A phenylalanine is the only aromatic residue in this mostly helical site on the energy transducer TonB from Nitrospira. The binder is a nanobody, and each step tries one or more replacements on the template, the best design so far. All structures here are predicted, and every outcome is computed from them rather than measured.

Target sequence: MPSIRESIRLVNRPTPRAREAIVSRILHADYGWLAEMLFAKVEQSKRYPTFAKSRRWQGNVMLQAVIHEDGSISDITIVTPSGHSILDLDAVALLEQASPVQLKYPLGQSHVVVHIPIGYRLE

Starting nanobody: QVQLVESGGGLVQAGGSLRLSCAASGRISDINFYGWFRQAQGKEREFVATITRISGIAYYTNSVKGRFTISRDDATNTVYLQMNSLKPEDTAIYYCAAERPGYLGDFLDSSYYSYWGQGTQVTVSS

Predicted structure:
Amino acid sequence: MPSIRESIRLVNRPTPRAREAIVSRILHADYGWLAEMLFAKVEQSKRYPTFAKSRRWQGNVMLQAVIHEDGSISDITIVTPSGHSILDLDAVALLEQASPVQLKYPLGQSHVVVHIPIGYRLE
Amino acid sequence: QVQLVESGGGLVQAGGSLRLSCAASGRISDINFYGWFRQAQGKEREFVATITRISGIAYYTNSVKGRFTISRDDATNTVYLQMNSLKPEDTAIYYCAAERPGYLGDFLDSSYYSYWGQGTQVTVSS
Repeated sequence: MPSIRESIRLVNRPTPRAREAIVSRILHADYGWLAEMLFAKVEQSKRYPTFAKSRRWQGNVMLQAVIHEDGSISDITIVTPSGHSILDLDAVALLEQASPVQLKYPLGQSHVVVHIPIGYRLE
Repeated sequence: QVQLVESGGGLVQAGGSLRLSCAASGRISDINFYGWFRQAQGKEREFVATITRISGIAYYTNSVKGRFTISRDDATNTVYLQMNSLKPEDTAIYYCAAERPGYLGDFLDSSYYSYWGQGTQVTVSS
């Protein structure tokens, strides 16, 4: 089973001065709660696409998305396709269905750009 | 539950254009994919194009790439198929389809779509 939690990374940066103040505070911050919420939402919808499973298609999709302060997810793009369009579109649909996430804590900025690998592996 | 109504079919000369519309209504908030399929007389229904509901990421069968564009208008819950450079082999009944979360990822196979329109005829004369 793929793990979205291990993949979430902060790539967005505010203005230089504001970034320095936020980085100082964020160095002790933990977005583990966001990873857990995204993981749970994706897992609610996660299943191996039947056609891909029968063809034994596997691969990893790297998505990029924007997570907003209101929990909405936008601007989903395929950064690295898996090699199989059915897996790529399944990954996009999974992330779309996770929106909105109910943010347990404020993000500390208007949005966060994340890279999310979703893996499709058969035993 | 989900109703799909196609319009915009008709007769057109080869090289011409048509724009198909599919108005979606009902419980559409959990639709993952919208798609277009077509069926020519005496042939199996075949996949044409699909689009993800929110992000608008599209996939096309090879024979229509570069000629057809699938799109969605969120404000009107309408899916479009812009068909340019039409060929006689594009003649078919075109069907709009939609899939809920329980059928994730099998957008190429018509048997996995839960909701269908009644179809609209497209005829391309040579």

Numbering runs sequentially along each chain, without an antibody scheme. The starting nanobody has no reliable modelled position on the target.

## Step 1: F107A

What happens when F107A trims a CDR3 ring to a methyl group?

Prediction: The design ranks lower, and the starting sequence remains the template. Neither version docks convincingly, so there are no contacts to explain the difference.

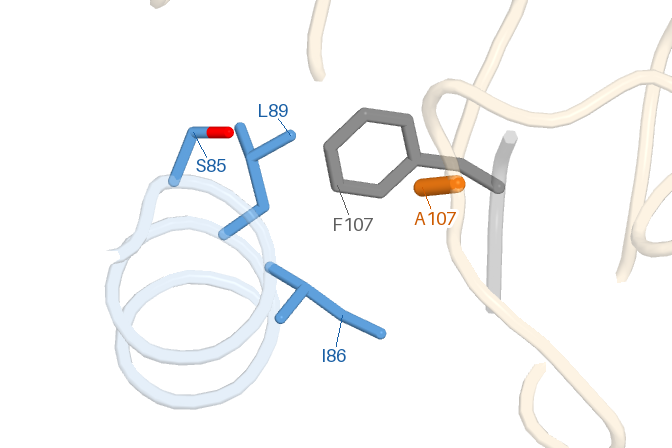
F107A near target S85, I86 and L89, with the old side chain gray, the new one orange and target residues blue. Each close-up shows one of several predicted models, with close polar atoms joined by dashes; the text goes by what most predictions agree on, which may be fewer bonds.

## Step 2: N32L+P101R

How does the nanobody fare with N32L+P101R, in CDR1 and CDR3?

Prediction: The pair is advantageous and becomes the template. A credible pose appears, with L32 resting against target E96 and Q97. R101 also lies against Q97 and hydrogen-bonds to the target backbone at Q97 and S99. Arginine offers donors that proline lacks, which may help anchor the loop, though either replacement could be responsible.

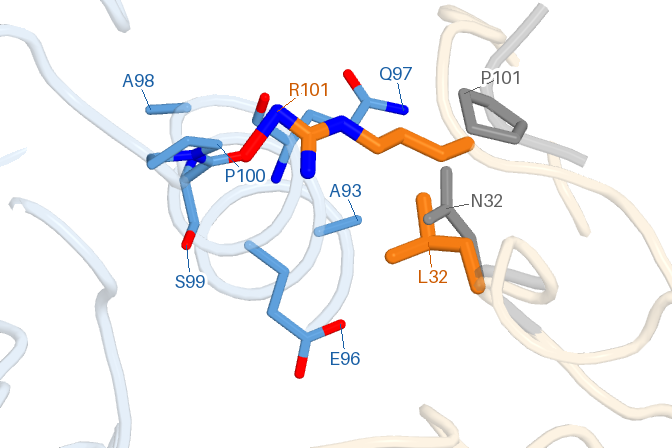
N32L+P101R near target E96, Q97 and S99, with the old binder laid onto the new pose.

## Step 3: L108I

Does it matter if L108I moves a side-chain branch in CDR3?

Prediction: The modelled interface improves greatly, and I108 is carried forward. Both isomers pack against target F51 and I86, but the backbone of binder G102 now hydrogen-bonds to target Q97. Branching nearer the main chain may settle the loop, although the contacts hardly explain so large a gain.

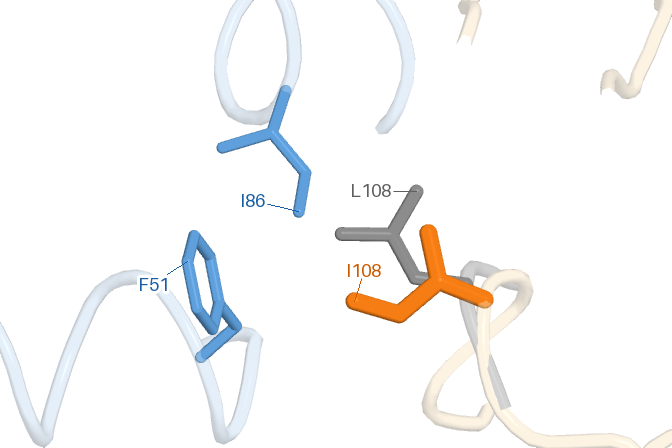
L108I beside target F51 and I86.

## Step 4: I54T+G105L

What follows from I54T+G105L, a smaller residue in CDR2 and a larger one in CDR3?

Prediction: The design ranks far lower and is set aside. In the template, I54 grazes target E96 and G105 grazes target R47; with the pair, no dependable pose remains. Leucine may crowd a turn that needs glycine, but its effect cannot be separated from the threonine's.

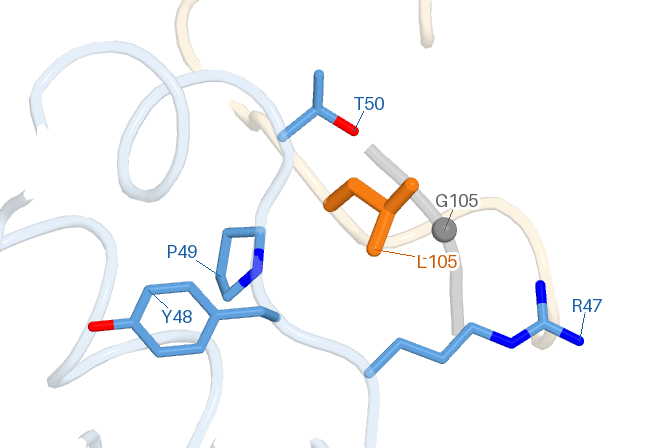
G105L near target R47, Y48, P49 and T50.

## Step 5: D106Y+F107E

Can CDR3 take D106Y+F107E, which roughly swaps an acid and a ring?

Prediction: The swap is severely damaging, so the template stays. D106 had rested on target T50, and F107 on target I86, L89 and D90, but the variant no longer docks reliably. A glutamate facing greasy side chains and another acid is a plausible cause, as is tyrosine's bulk.

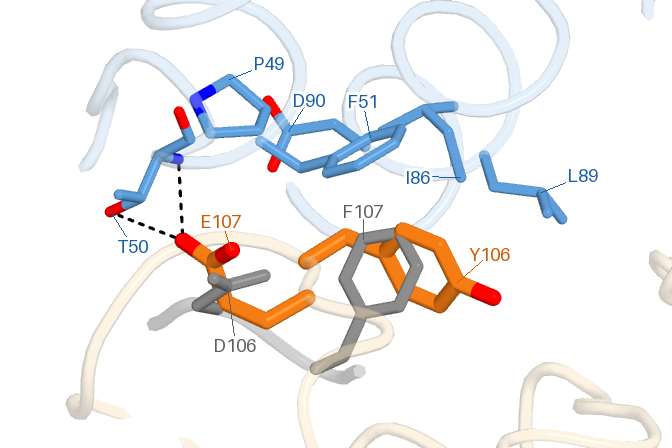
D106Y+F107E near target T50, F51, I86, L89 and D90.

## Step 6: L104H+D106N

What does L104H+D106N do to the middle of CDR3?

Prediction: The modelled interface deteriorates, and neither replacement is kept. L104 had packed against target A93, L94 and Q97, with a backbone hydrogen bond to R47; histidine only leans on R47. N106 merely brushes target T50 and F51, loosening the aspartate's hold on T50. A polar ring probably suits the helix surface less well than leucine, though both changes may contribute.

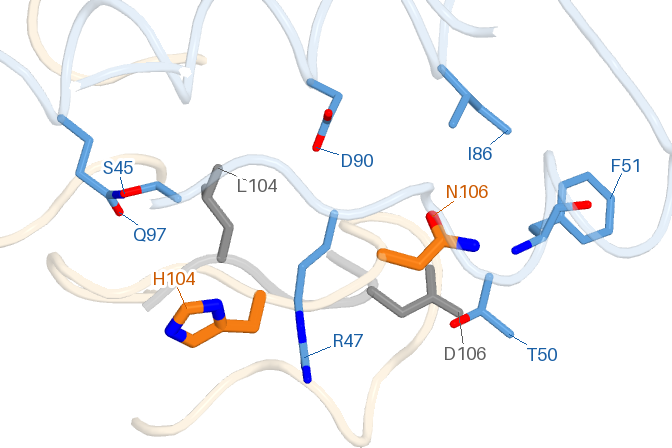
L104H+D106N near target R47, T50, F51 and Q97.

## Step 7: F33M+I54K

How do CDR1 and CDR2 respond to F33M+I54K?

Prediction: This design ranks higher and takes over as the template. M33 keeps the ring's contact with target L89 but gives up A93. Where I54 only skimmed target E96, the backbone of K54 hydrogen-bonds to it, and binder T52 moves from target L89 to V92 and A93. Positive charge may be welcome near E96, but no salt bridge appears and neither replacement is tested alone.

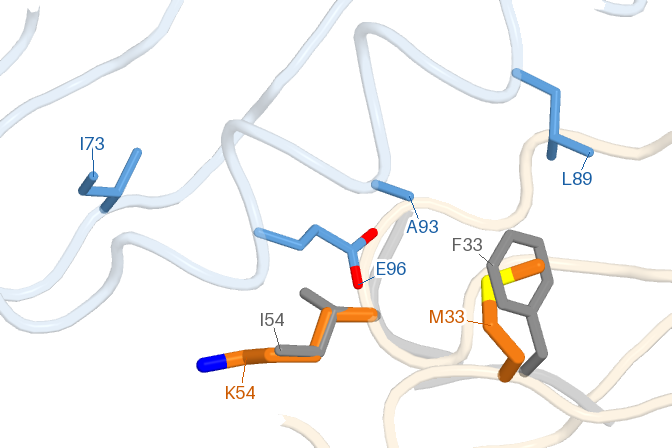
F33M+I54K near target L89, A93 and E96.

## Step 8: R101D+D106E

What comes of R101D+D106E, which reverses one CDR3 charge and lengthens an acid?

Prediction: The combination is strongly deleterious and is dropped. D101 makes no lasting contact, forfeiting the arginine's bonds to the backbone of target Q97 and S99, and binder G102 loses its bond to Q97. Aspartate cannot donate hydrogen bonds as arginine does, which may explain the loss. E106 adds hydrogen bonds to target T50, yet these do not rescue the pair.

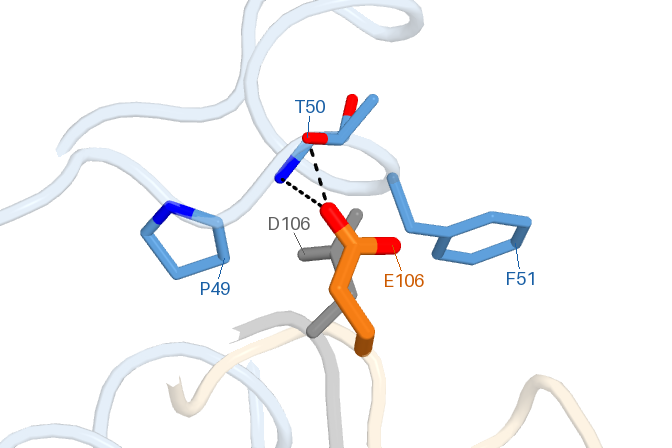
D106E beside target P49, T50 and F51.

## Step 9: E99M

Does removing a charge at the base of CDR3 with E99M make a difference?

Prediction: The replacement is neutral, and the template keeps E99. Neither side chain touches the target consistently, which probably accounts for the tolerance. Packing shifts elsewhere, with binder F107 regaining target I86 and binder I57 leaving target I78, to little net effect.

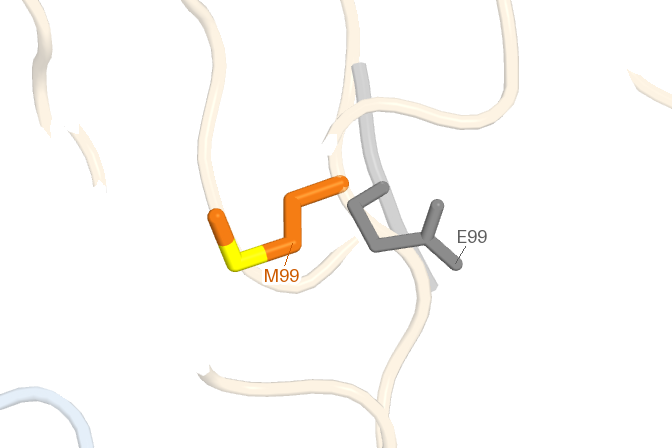
E99M, with no target residue close enough to be drawn.

## Step 10: I28T+Y103D+F107L

What is the effect of I28T+Y103D+F107L, spread over CDR1 and CDR3?

Prediction: Together they are beneficial, and all are carried forward. Position 28 stays off the interface, and D103 gives up the tyrosine's faint touch on target Q97. L107 keeps target L89 but not A93, while binder T50 and Y59 now reach L89 and M33 leaves it. A smaller hydrophobe at 107 may let CDR2 close in, though the credit belongs to the set.

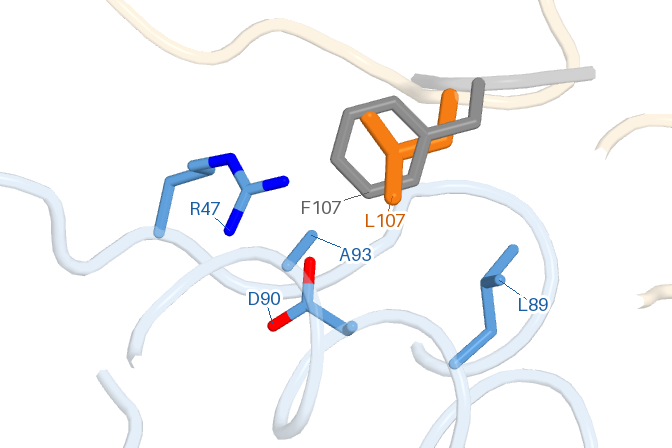
F107L near target R47, L89, D90 and A93.

## Step 11: D106E+I108W

How does CDR3 handle the larger side chains of D106E+I108W?

Prediction: The design ranks much lower, leaving the template unchanged. E106 trades the aspartate's hydrogen bond to target T50 for one to the backbone of F51. W108 retains target I86 but loses F51. The pose shifts, pulling binder T50 and I57 off target L89, which suggests too little room for the added bulk.

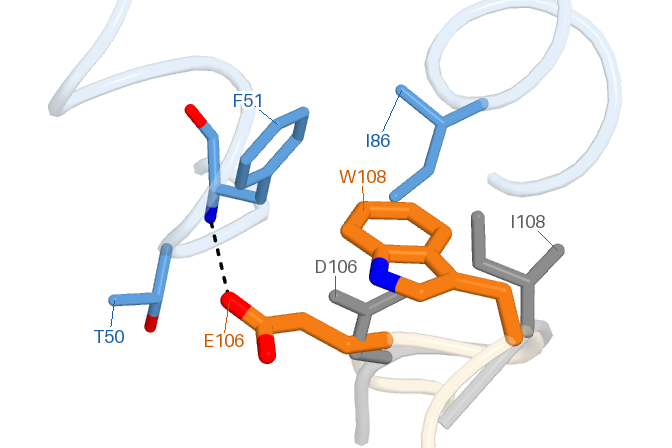
D106E+I108W near target T50, F51 and I86, with the old binder laid onto the new pose.

## Step 12: K54R+D106E+I108W

What if a CDR2 arginine joins that pair, giving K54R+D106E+I108W?

Prediction: This too is very harmful relative to the template and is discarded. R54 rests on target E96 without the backbone bond that K54 made. E106 leaves target T50 for F51, and W108 loses F51 and I86, only grazing S85. The nanobody again moves, and its L32 lets go of target E96 and Q97. The shared CDR3 pair is the likelier cause.

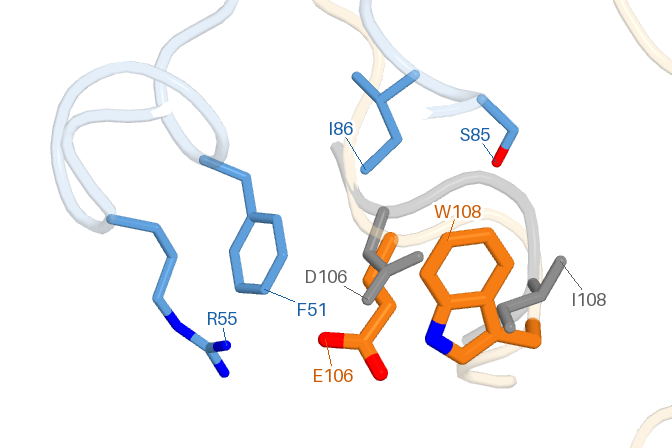
D106E+I108W near target F51, S85 and I86, with the old binder laid onto the new pose.

## Step 13: L32R+T52I

Where does L32R+T52I, in CDR1 and CDR2, leave the design?

Prediction: It ranks lower and is not adopted. In place of leucine's packing, R32 forms a salt bridge with target E96 and a hydrogen bond to Q97. I52 extends the threonine's contact with target V92 to L89 and A93. However, binder S55 loses its hydrogen bonds to E96, and binder T50 leaves L89. The attractive new contacts may displace more useful ones.

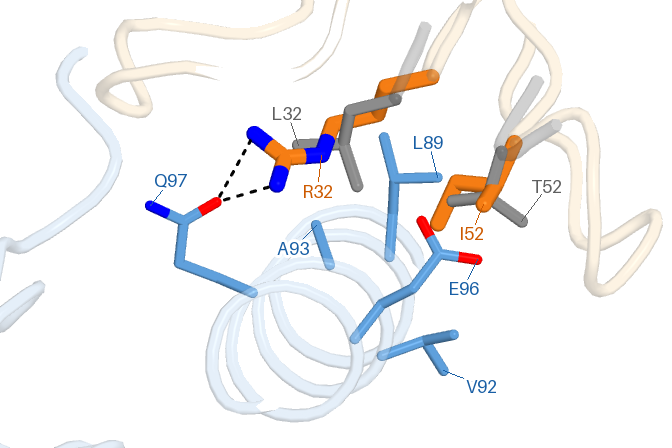
L32R+T52I near target L89, V92, A93, E96 and Q97.

## Step 14: T52R+Y59L

What happens in CDR2 with T52R+Y59L?

Prediction: The modelled interface deteriorates sharply, so the template stands. R52 leaves target V92, lies across L89 and A93, and forms a salt bridge with E96. L59 keeps the tyrosine's contacts with target S85 and L89 but misses I86. Binder L32 also comes off target E96 and Q97. As in step 13, a larger residue at 52 may disturb its neighbours, though neither step isolates it.

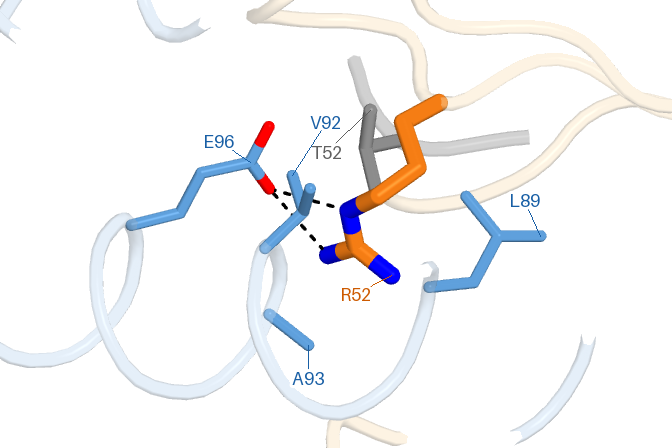
T52R near target L89, V92, A93 and E96.

## Step 15: Y59F+R101G

What results when Y59F+R101G removes a CDR2 hydroxyl and a CDR3 side chain?

Prediction: The pair is deleterious and is not retained. F59 covers target S85, I86 and L89 as tyrosine did. G101 scarcely reaches target Q97, and the backbone bonds to Q97 and S99 disappear. Together with step 8, this points to the missing arginine, without clearing the phenylalanine.

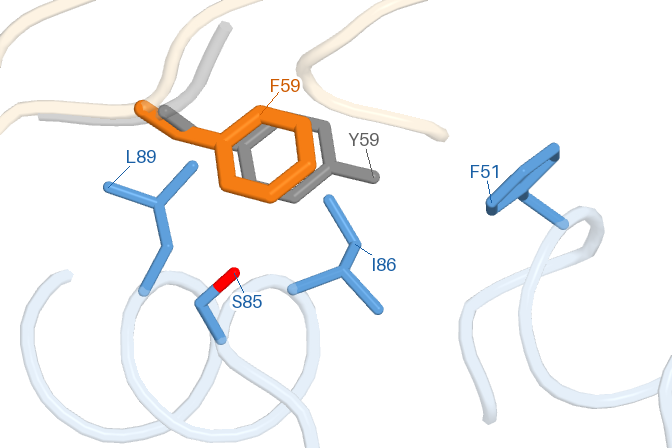
Y59F near target F51, S85, I86 and L89.

## Step 16: S55E

How does S55E, a new acid in CDR2, play out?

Prediction: The replacement is harmful, and the template keeps serine. S55 hydrogen-bonds to target E96 through both backbone and side chain. E55 instead bonds to the backbone of target D75 and I76, while binder T50, T52 and I57 lose packing contacts. Repulsion from E96 probably turns the glutamate away and unsettles CDR2.

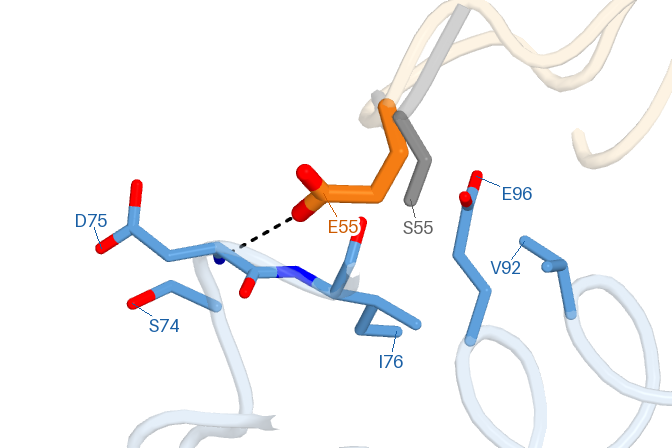
S55E near target D75, I76, V92 and E96.

## The resulting design

The best design overall comes from step 10 and carries I28T+N32L+F33M+I54K+P101R+Y103D+F107L+L108I. It ranks far higher than the start, and its interface is predicted with confidence.

Final nanobody: QVQLVESGGGLVQAGGSLRLSCAASGRTSDILMYGWFRQAQGKEREFVATITRKSGIAYYTNSVKGRFTISRDDATNTVYLQMNSLKPEDTAIYYCAAERRGDLGDLIDSSYYSYWGQGTQVTVSS

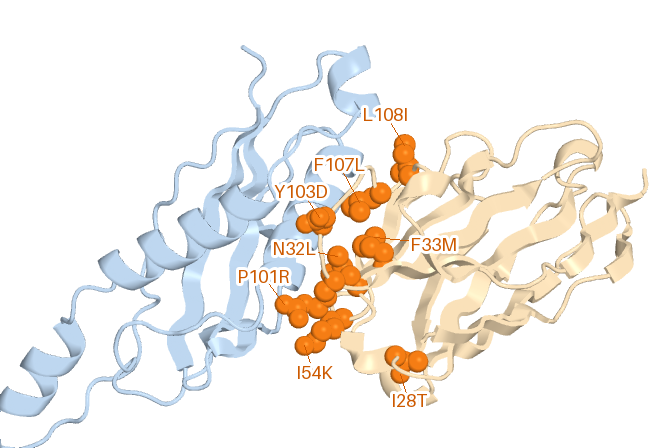
The whole final complex, with the target pale blue, the binder pale orange and side chains that differ from the start as orange spheres.

## What this target wants

The predictions favor hydrophobic cover for the target's helical face. Binder I108 meets target F51 and I86, the ring of binder Y59 spans S85, I86 and L89, and binder I57 covers I78, L89 and V92. Leucines serve at binder 107 against L89, at 104 against R47, L94 and Q97, and at 32 against E96 and Q97. Small threonines at binder 50 and 52 fit against L89 and V92.

Around this packing, the models favor well-placed hydrogen bonds. Binder R101 reaches the backbone of target Q97 and S99, binder S55 and the backbone of K54 engage E96, and the short acid D106 meets target T50. The binder's glycines at 102 and 105 bond through their backbones to Q97 and R47.

The clearest predicted liabilities, each tested alone, are an acid at binder 55 and a return to leucine at 108. Combined replacements also argue against losing R101, changing D106 or G105, enlarging 52 or 108, and placing a polar residue at 104 or an acid at 107. Both designs that gain a salt bridge to target E96 rank lower, so the predictions favor new contacts only when the existing fit survives.